The target is a DUF1841 family protein from Fodinibius, and the binder is a 118-residue nanobody. The site is a mostly helical surface, mixing hydrophobic and polar side chains, flanked by loops.

Target: MSNVNPNIAIMITSYNPLQPPDPEEWIALDESERIELVLAYHTQSESDIPNVYLHSTIHAVVEYQIAEGEKYPVKETLERLMQEGLDRHEAIHAIGSILIKYLWEVGSETNDAGDFTNDYFEEVSQLTAQKWFDEFG

Starting nanobody: QVQLVQSGGGLVQAGGSLRLSCAASVRNAVVALMGWYRQAPGKQRELVADIFIDGITNYADSGKGRFTISRDNAKNTVYLQMNRLKPEDTAVYYCHALIVRGVIYRAWGQGTQVTVSS

Predicted structure:
């Protein structure tokens, strides 16, 4: 333990989806910093991802929502998915697939009708490991 | 909280070119999608082009082959290069973005007039 000085900021230096980041430190990062940390993981560990920037961006956003705790239903869903048999990385992927779906749907619309935020979180709150395997597995 | 600031536009002769820019001022948010809509007098607002953060693009038929969308993710800025402009391209062009900061919402720029004279 090389950094115990209370006057030195504790900074996240690497990201591994199997090891949750400190929530307060994760929230304190800029959006670009969170994305860069996740990108570094994926470029080293999963180099055959077709769109590594989008993938890493979605992971970083889901991690942010997890770090906010009870503010969103995302942490609760993550924990439930892991109890149902997914590892942490797989559970983040499952939640991220819902986020991508709503971003595509909103981006494809020609008008601004509706509030997709509530629909995204509602679908996340209903997600189960079985639904994930049935629909995406 | 999020502002989309547009630049570019103006008056150009038919056959000419214009480049529109739009920058998103964000902190602790993701600009997942950026793009352009336009609205001509008496018509509904219509998509021109959009681009995801990963570079995947979507173009409306009206500008396909003449318009090119691109983005600089480091600056959260989107560009629309419009070539071989026609009088029917005359419209107010609106930048739009899909922002993720815990929630998903859409933001709009102030609009910029593009006028193509014959």
């Amino acid at each position: 333990m090389s950094n115990v000085n209370p006057n030195i900021a504790i900074m996240i230096t690497s990201y591994n989806p199997l090891q949750p980041p400190d929530p307060e430190e994760w929230i304190a990062l800029d959006e670009s910093e969170r994305i860069e940390l996740v990108l570094a993981y994926h470029t080293q560990s999963e180099s055959d991802i077709p769109n590594v920037y989008l993938h890493s961006t979605i992971h970083a956003v889901v991690e942010y929502q997890i770090a906010e705790g009870e503010k969103y239903p995302v942490k609760e869903t993550l924990e439930r998915l892991m109890q149902e048999g997914l590892d942490r990385h797989e559970a983040i992927h499952a939640i991220g697939s819902i986020l991508i779906k709503y971003l595509w749907e909103v981006g494809s619309e020609t008008n601004d009708a509706g509030d997709f935020t509530n629909d995204y979180f509602e679908e996340v709150s209903q997600l189960t490991a079985q639904k994930w395997f049935d629909e995406f597995g | 909280q999020v502002q989309l600031v547009q630049s570019g536009g103006g008056l150009v002769q038919a056959g000419g070119s214009l480049r529109l820019s739009c920058a998103a001022s964000v902190r602790n948010a993701v600009v997942a999608l950026m793009g352009w809509y336009r609205q001509a007098p008496g018509k509904q607002r219509e998509l021109v082009a959009d681009i995801f953060i990963d570079g995947i693009t979507n173009y409306a038929d009206s500008g396909k082959g003449r318009f090119t969308i691109s983005r600089d993710n480091a600056k959260n800025t989107v560009y629309l290069q419009m070539n071989r402009l026609k009088p029917e391209d005359t419209a107010v062009y609106y930048c739009h973005a899909l922002i993720v900061r815990g929630v998903i919402y859409r933001a709009w720029g102030q609009g910029t007039q593009v006028t193509v004279s014959s």

Numbering runs sequentially along each chain rather than by an antibody scheme. All structures and binding effects here are computed, not measured. Each mutant is compared with the reference, the best design so far, and every edit is to the binder.

## Mutant 1: CDR1 and CDR3

Are V30→I, G102→P and R106→G together likely to hurt the interaction?

Result: Yes, predicted binding worsens. In the reference, V30 rests on target I35, T57 and V61, G102's backbone hydrogen-bonds to target Q65, and R106 holds target V106. The mutant has no reliable pose, and no single edit can be blamed.

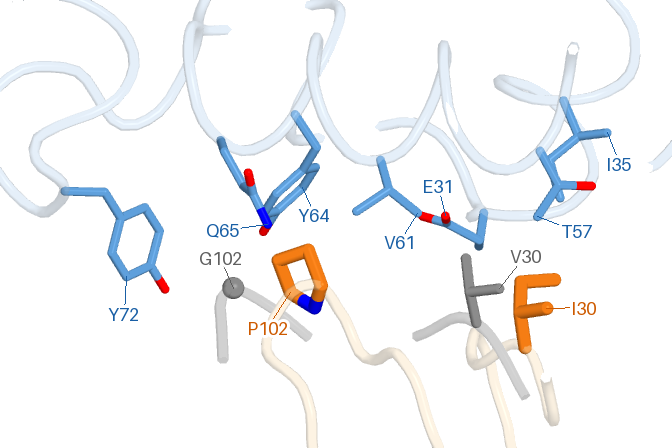
V30→I and G102→P near target I35, V61 and Q65, with old side chains gray, new ones orange and target residues blue. Each close-up shows one of several predicted models, with close polar atoms joined by dashes; the discussion ignores those that don't recur across predictions.

## Mutant 2: position 30

What's the call on V30→M: keep, cut or indifferent?

Result: Indifferent; predicted binding is flat, so the reference stays. Methionine gives up valine's packing and only grazes target E31, which suggests that packing contributes little here.

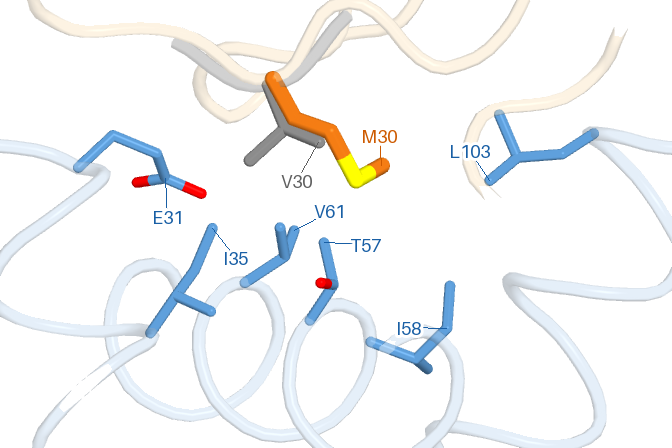
V30→M near target E31, I35, T57 and V61.

## Mutant 3: CDR2 and CDR3

Will the target be bound less tightly after D54→G, V103→I and I104→M?

Result: No, more tightly in the prediction, and this becomes the reference. G54 hydrogen-bonds to target N51 through its backbone, shedding aspartate's packing. I103 keeps target T117 but loses F121. M104 retains isoleucine's contacts with target L99 and L103 and adds packing on F116, T117 and Y120. A long, flexible side chain plausibly suits that hydrophobic patch, though the edits share the credit.

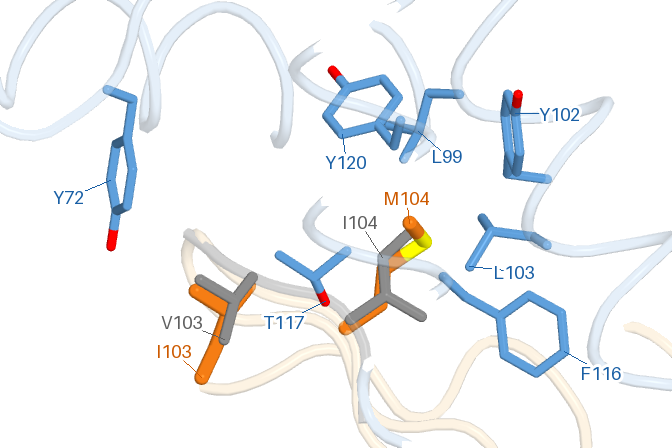
I104→M and V103→I near target L99, F116, T117 and Y120.

## Mutant 4: position 98

With L98→I in CDR3, would the complex be more or less stable?

Result: About equally stable, as modelled, so the leucine stays. Both isomers lie against target L103 and V106, which apparently accept either shape.

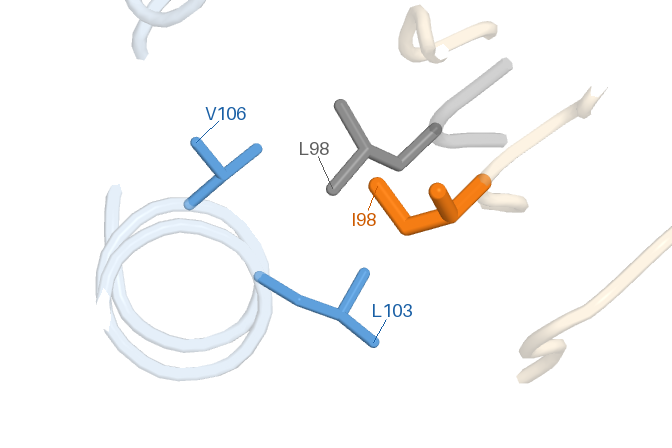
L98→I beside target L103 and V106.

## Mutant 5: position 106

Suppose R106→M goes into CDR3. What happens to binding?

Result: It is predicted to weaken. The arginine hydrogen-bonds to the backbone of target V106, E109 and N111. Methionine's side chain cannot donate such bonds, which may be why no dependable pose emerges.

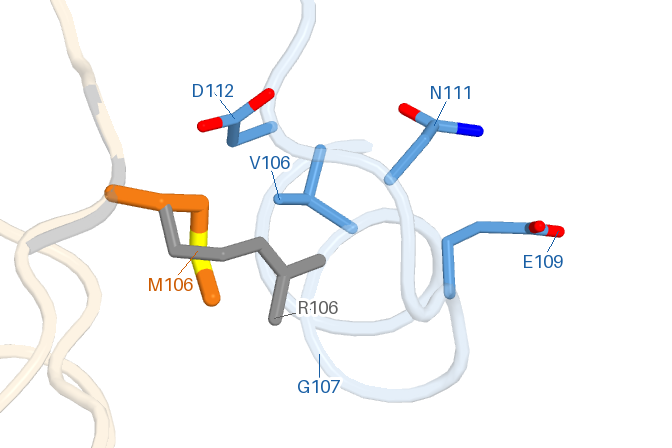
R106→M laid onto the reference pose, near target V106, E109 and N111.

## Mutant 6: position 29

Assume A29→R in CDR1. Is binding predicted to drop?

Result: Yes, it is predicted to drop. Like alanine, arginine only brushes target E31, forming no salt bridge. Elsewhere, binder F52 loses its packing on target L54 and I100, but the local contacts don't explain why.

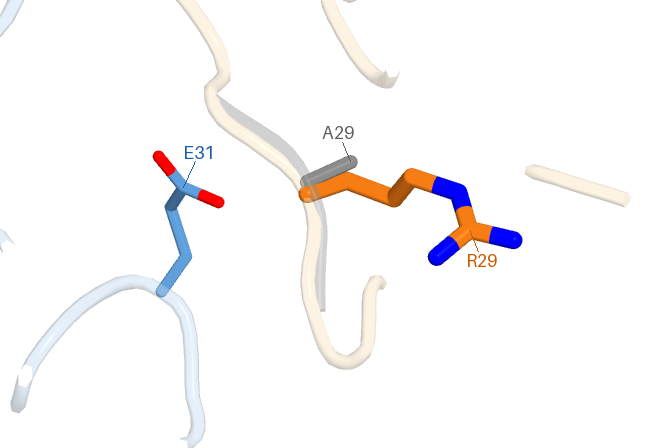
A29→R beside target E31.

## Mutant 7: positions 52, 101 and 102

Are F52→K, R101→M and G102→Y likely to hurt the interaction?

Result: Yes, predicted binding falls sharply, with no trustworthy pose. In the reference, R101 leans on target Y64, G102 bonds to target Q65, and F52 sits among target L54, I100, L103 and W104. A charge in that greasy patch is a plausible culprit, but it isn't tested alone.

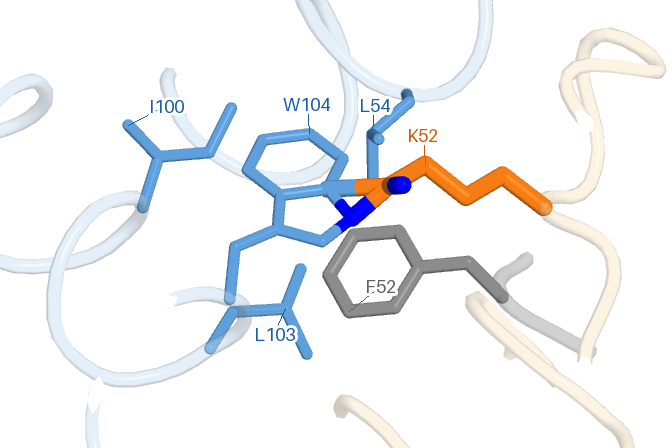
F52→K near target L54, I100, L103 and W104.

## Mutant 8: positions 32, 101 and 104

Keep, cut or indifferent on A32→V, R101→Y and M104→D?

Result: Cut; predicted binding is far worse, and the pose is uncertain. Valine adds bulk where A32 meets target L103, and tyrosine replaces the arginine on target Y64. Aspartate puts a charge in methionine's hydrophobic seat, which is probably costly.

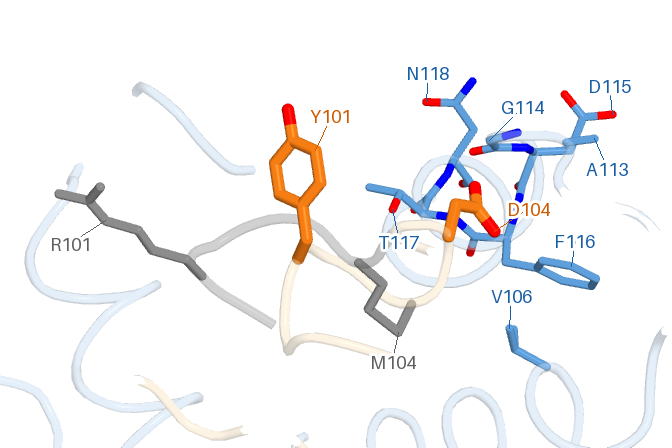
R101→Y and M104→D laid onto the reference pose, near target D115, F116 and T117.

## Mutant 9: positions 28, 30 and 98

Will the target be bound less tightly after N28→R, V30→N and L98→Y?

Result: Yes, far less tightly in the prediction, with no convincing pose. The edits disturb N28's hydrogen bonds to target E31 and R34, turn V30 polar, and put a ring where L98 meets target L103 and V106. Crowding there is one possible cause.

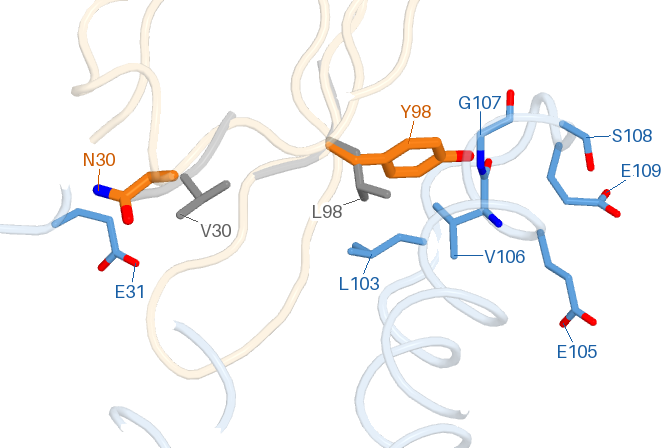
L98→Y and V30→N laid onto the reference pose, near target E31, L103 and V106.

## Mutant 10: CDR1 and CDR2

With A29→R, L33→F and F52→I, would the complex be more or less stable?

Result: Much less stable, as modelled, and the pose is unresolved. A29→R already hurts on its own. Enlarging L33 against target G107 and removing F52's ring from beside target W104 may add to the damage.

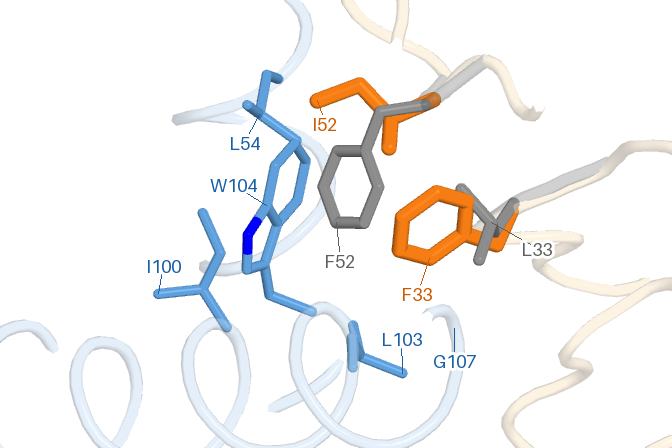
F52→I and L33→F laid onto the reference pose, near target L103, W104 and G107.

## Mutant 11: position 101

Suppose R101→G goes into CDR3. What happens to binding?

Result: It is predicted to improve greatly, making this the reference. Arginine's packing on target Y64 gives way to a hydrogen bond from the glycine backbone to target Q65. Binder M104 loses target L103 but gains a backbone bond with F116, while binder I53 and I56 pack on target L54 and N51, respectively. Glycine's flexibility probably lets the loop settle better.

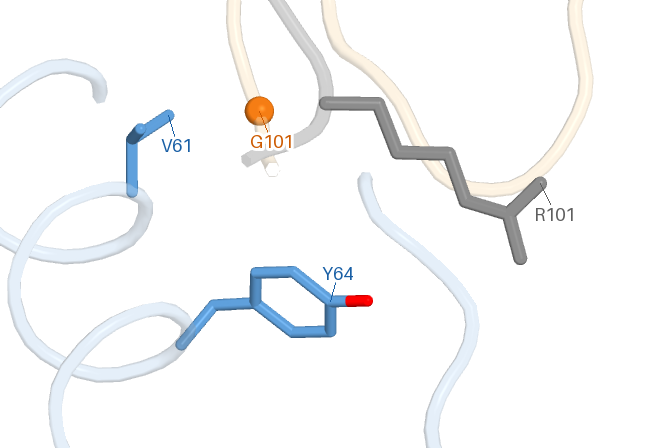
R101→G near target V61 and Y64.

## Mutant 12: position 102

Assume G102→L in CDR3. Is binding predicted to drop?

Result: No, it is predicted to rise, and this mutant takes over as the reference. G102 now only skims the target, whereas leucine packs against target Y64, Q65, E68 and Y72. It seems to fill vacant space by the tyrosine rings.

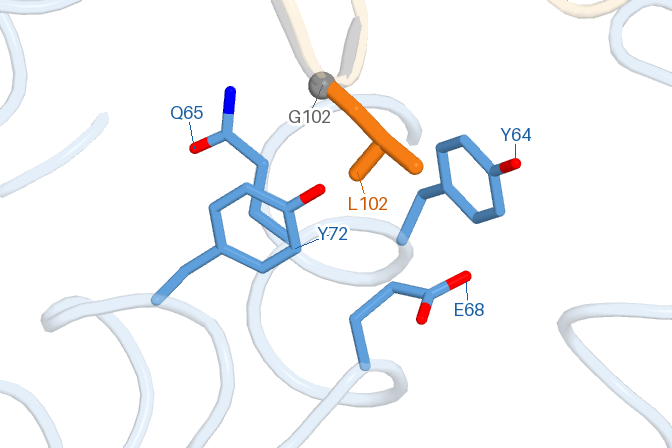
G102→L among target Y64, Q65, E68 and Y72.

## Mutant 13: positions 100 to 102

Are V100→T, G101→L and L102→D likely to hurt the interaction?

Result: Yes, predicted binding drops steeply, and no pose is credible. Threonine adds polarity where V100 meets target V61, L99 and L103, leucine takes away glycine's freedom, and aspartate brings negative charge toward target E68. Any of these could contribute.

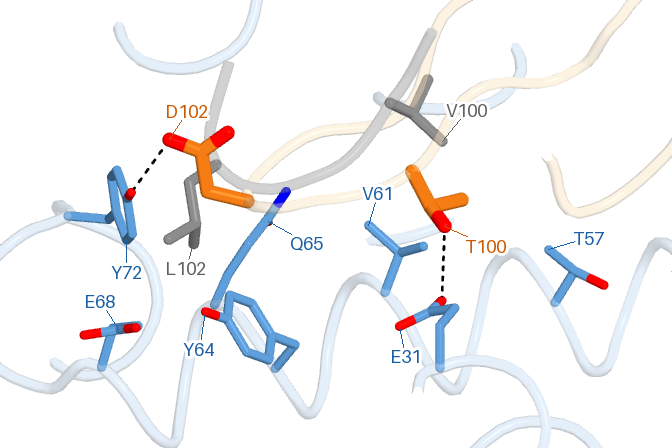
L102→D and V100→T near target V61, Y64, E68 and Y72.

## Mutant 14: positions 50, 56 and 102

Keep, cut or indifferent on D50→K, I56→N and L102→V?

Result: Cut; predicted binding is much worse. K50 bonds to the backbone of target G107, which aspartate hardly reaches. N56 trades packing on target N51 for a hydrogen bond, while binder G54 loses its own bond there. The shorter V102 keeps the target tyrosines but loses Q65 and E68. The new hydrogen bonds apparently don't repay the losses.

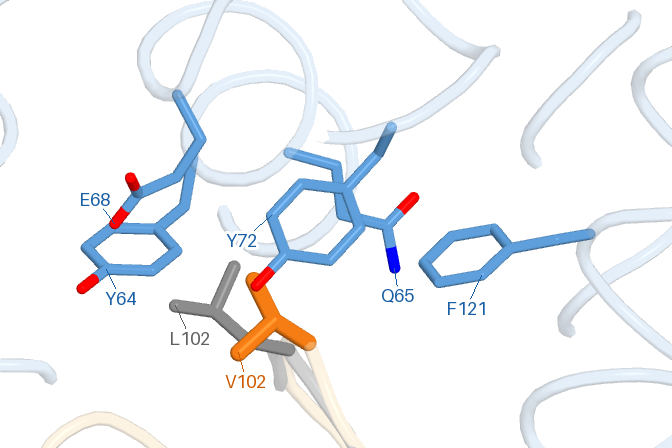
L102→V near target Y64, Q65, E68 and Y72.

## Mutant 15: position 106

Will the target be bound less tightly after R106→T?

Result: Yes, less tightly in the prediction. Threonine hydrogen-bonds to target D112 and G114 but loses arginine's bonds to the backbone of target V106 and E109. In the framework, binder Y37 loses its bond to target G107, and binder R45 its salt bridge with target D112. As with methionine, the lack of a long hydrogen-bond donor seems to matter.

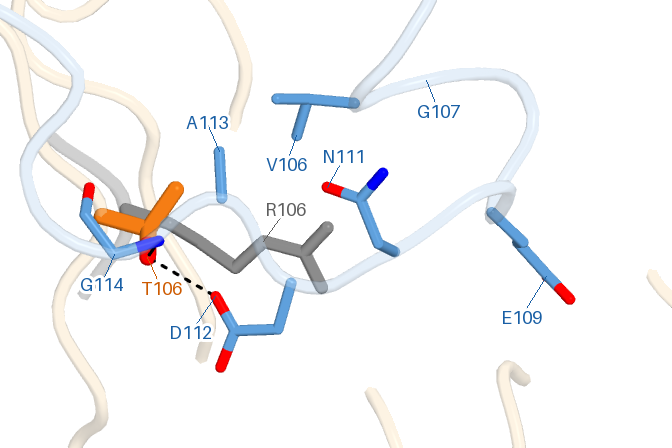
R106→T near target V106, E109, D112 and G114.

## Mutant 16: position 50

With D50→G in CDR2, would the complex be more or less stable?

Result: About equally stable, as modelled, so the reference stands. Aspartate scarcely meets target G107 and glycine makes no lasting contact, so there seems little to lose.

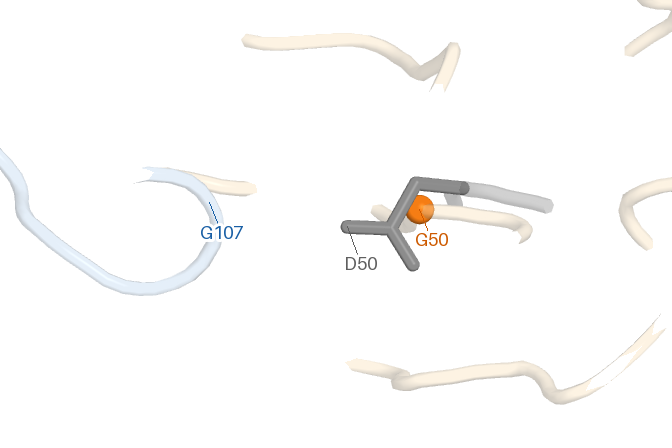
D50→G beside target G107.

## Mutant 17: position 54

Suppose G54→D restores the original CDR2 residue. What happens to binding?

Result: It is predicted to weaken greatly. Aspartate hydrogen-bonds to target N51 and packs on N51 and L54, yet binder I56 loses its packing on N51 and binder Y37 its bond to target G107. Glycine may allow a better overall fit, which suggests it contributed to mutant 3's gain.

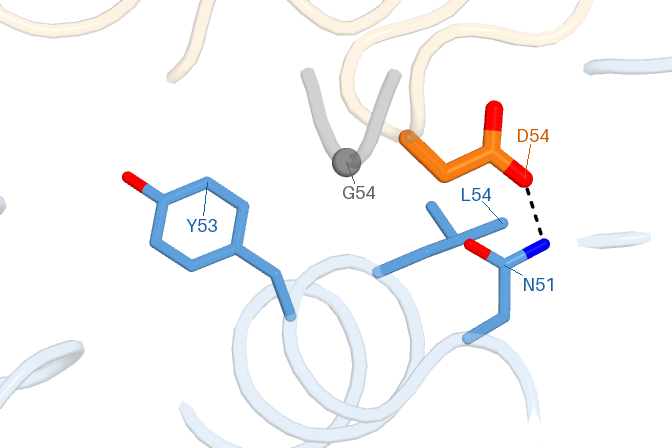
G54→D near target N51, Y53 and L54.

## What this target wants

The best design is mutant 12, carrying D54→G, R101→G, G102→L, V103→I and I104→M. It has a confidently modelled interface and is predicted to bind far better than the start.

Final nanobody: QVQLVQSGGGLVQAGGSLRLSCAASVRNAVVALMGWYRQAPGKQRELVADIFIGGITNYADSGKGRFTISRDNAKNTVYLQMNRLKPEDTAVYYCHALIVGLIMYRAWGQGTQVTVSS

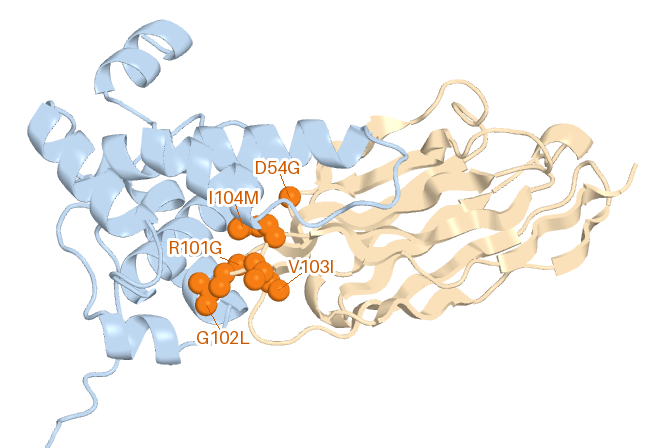
The final complex, with the target pale blue, the binder pale orange and side chains that differ from the start as orange spheres.

The predictions favor a hydrophobic core on the target's helices: binder F52 against target L103 and W104, leucine or isoleucine at binder 98, and binder V100 and M104 around target L99. The evidence for F52, V100 and M104 comes only from contacts and combined edits.

Single edits support glycine at binder 54 and 101, where the backbone bonds to target N51 and Q65, respectively. They also support leucine at binder 102, against target Y64 and Y72, and arginine at binder 106, reaching the backbone of target V106 and E109. Binder positions 30 and 50 show some tolerance.

The predictions argue against arginine at binder 29 or 101, aspartate at 54, methionine or threonine at 106 and, less directly, charge in the hydrophobic core.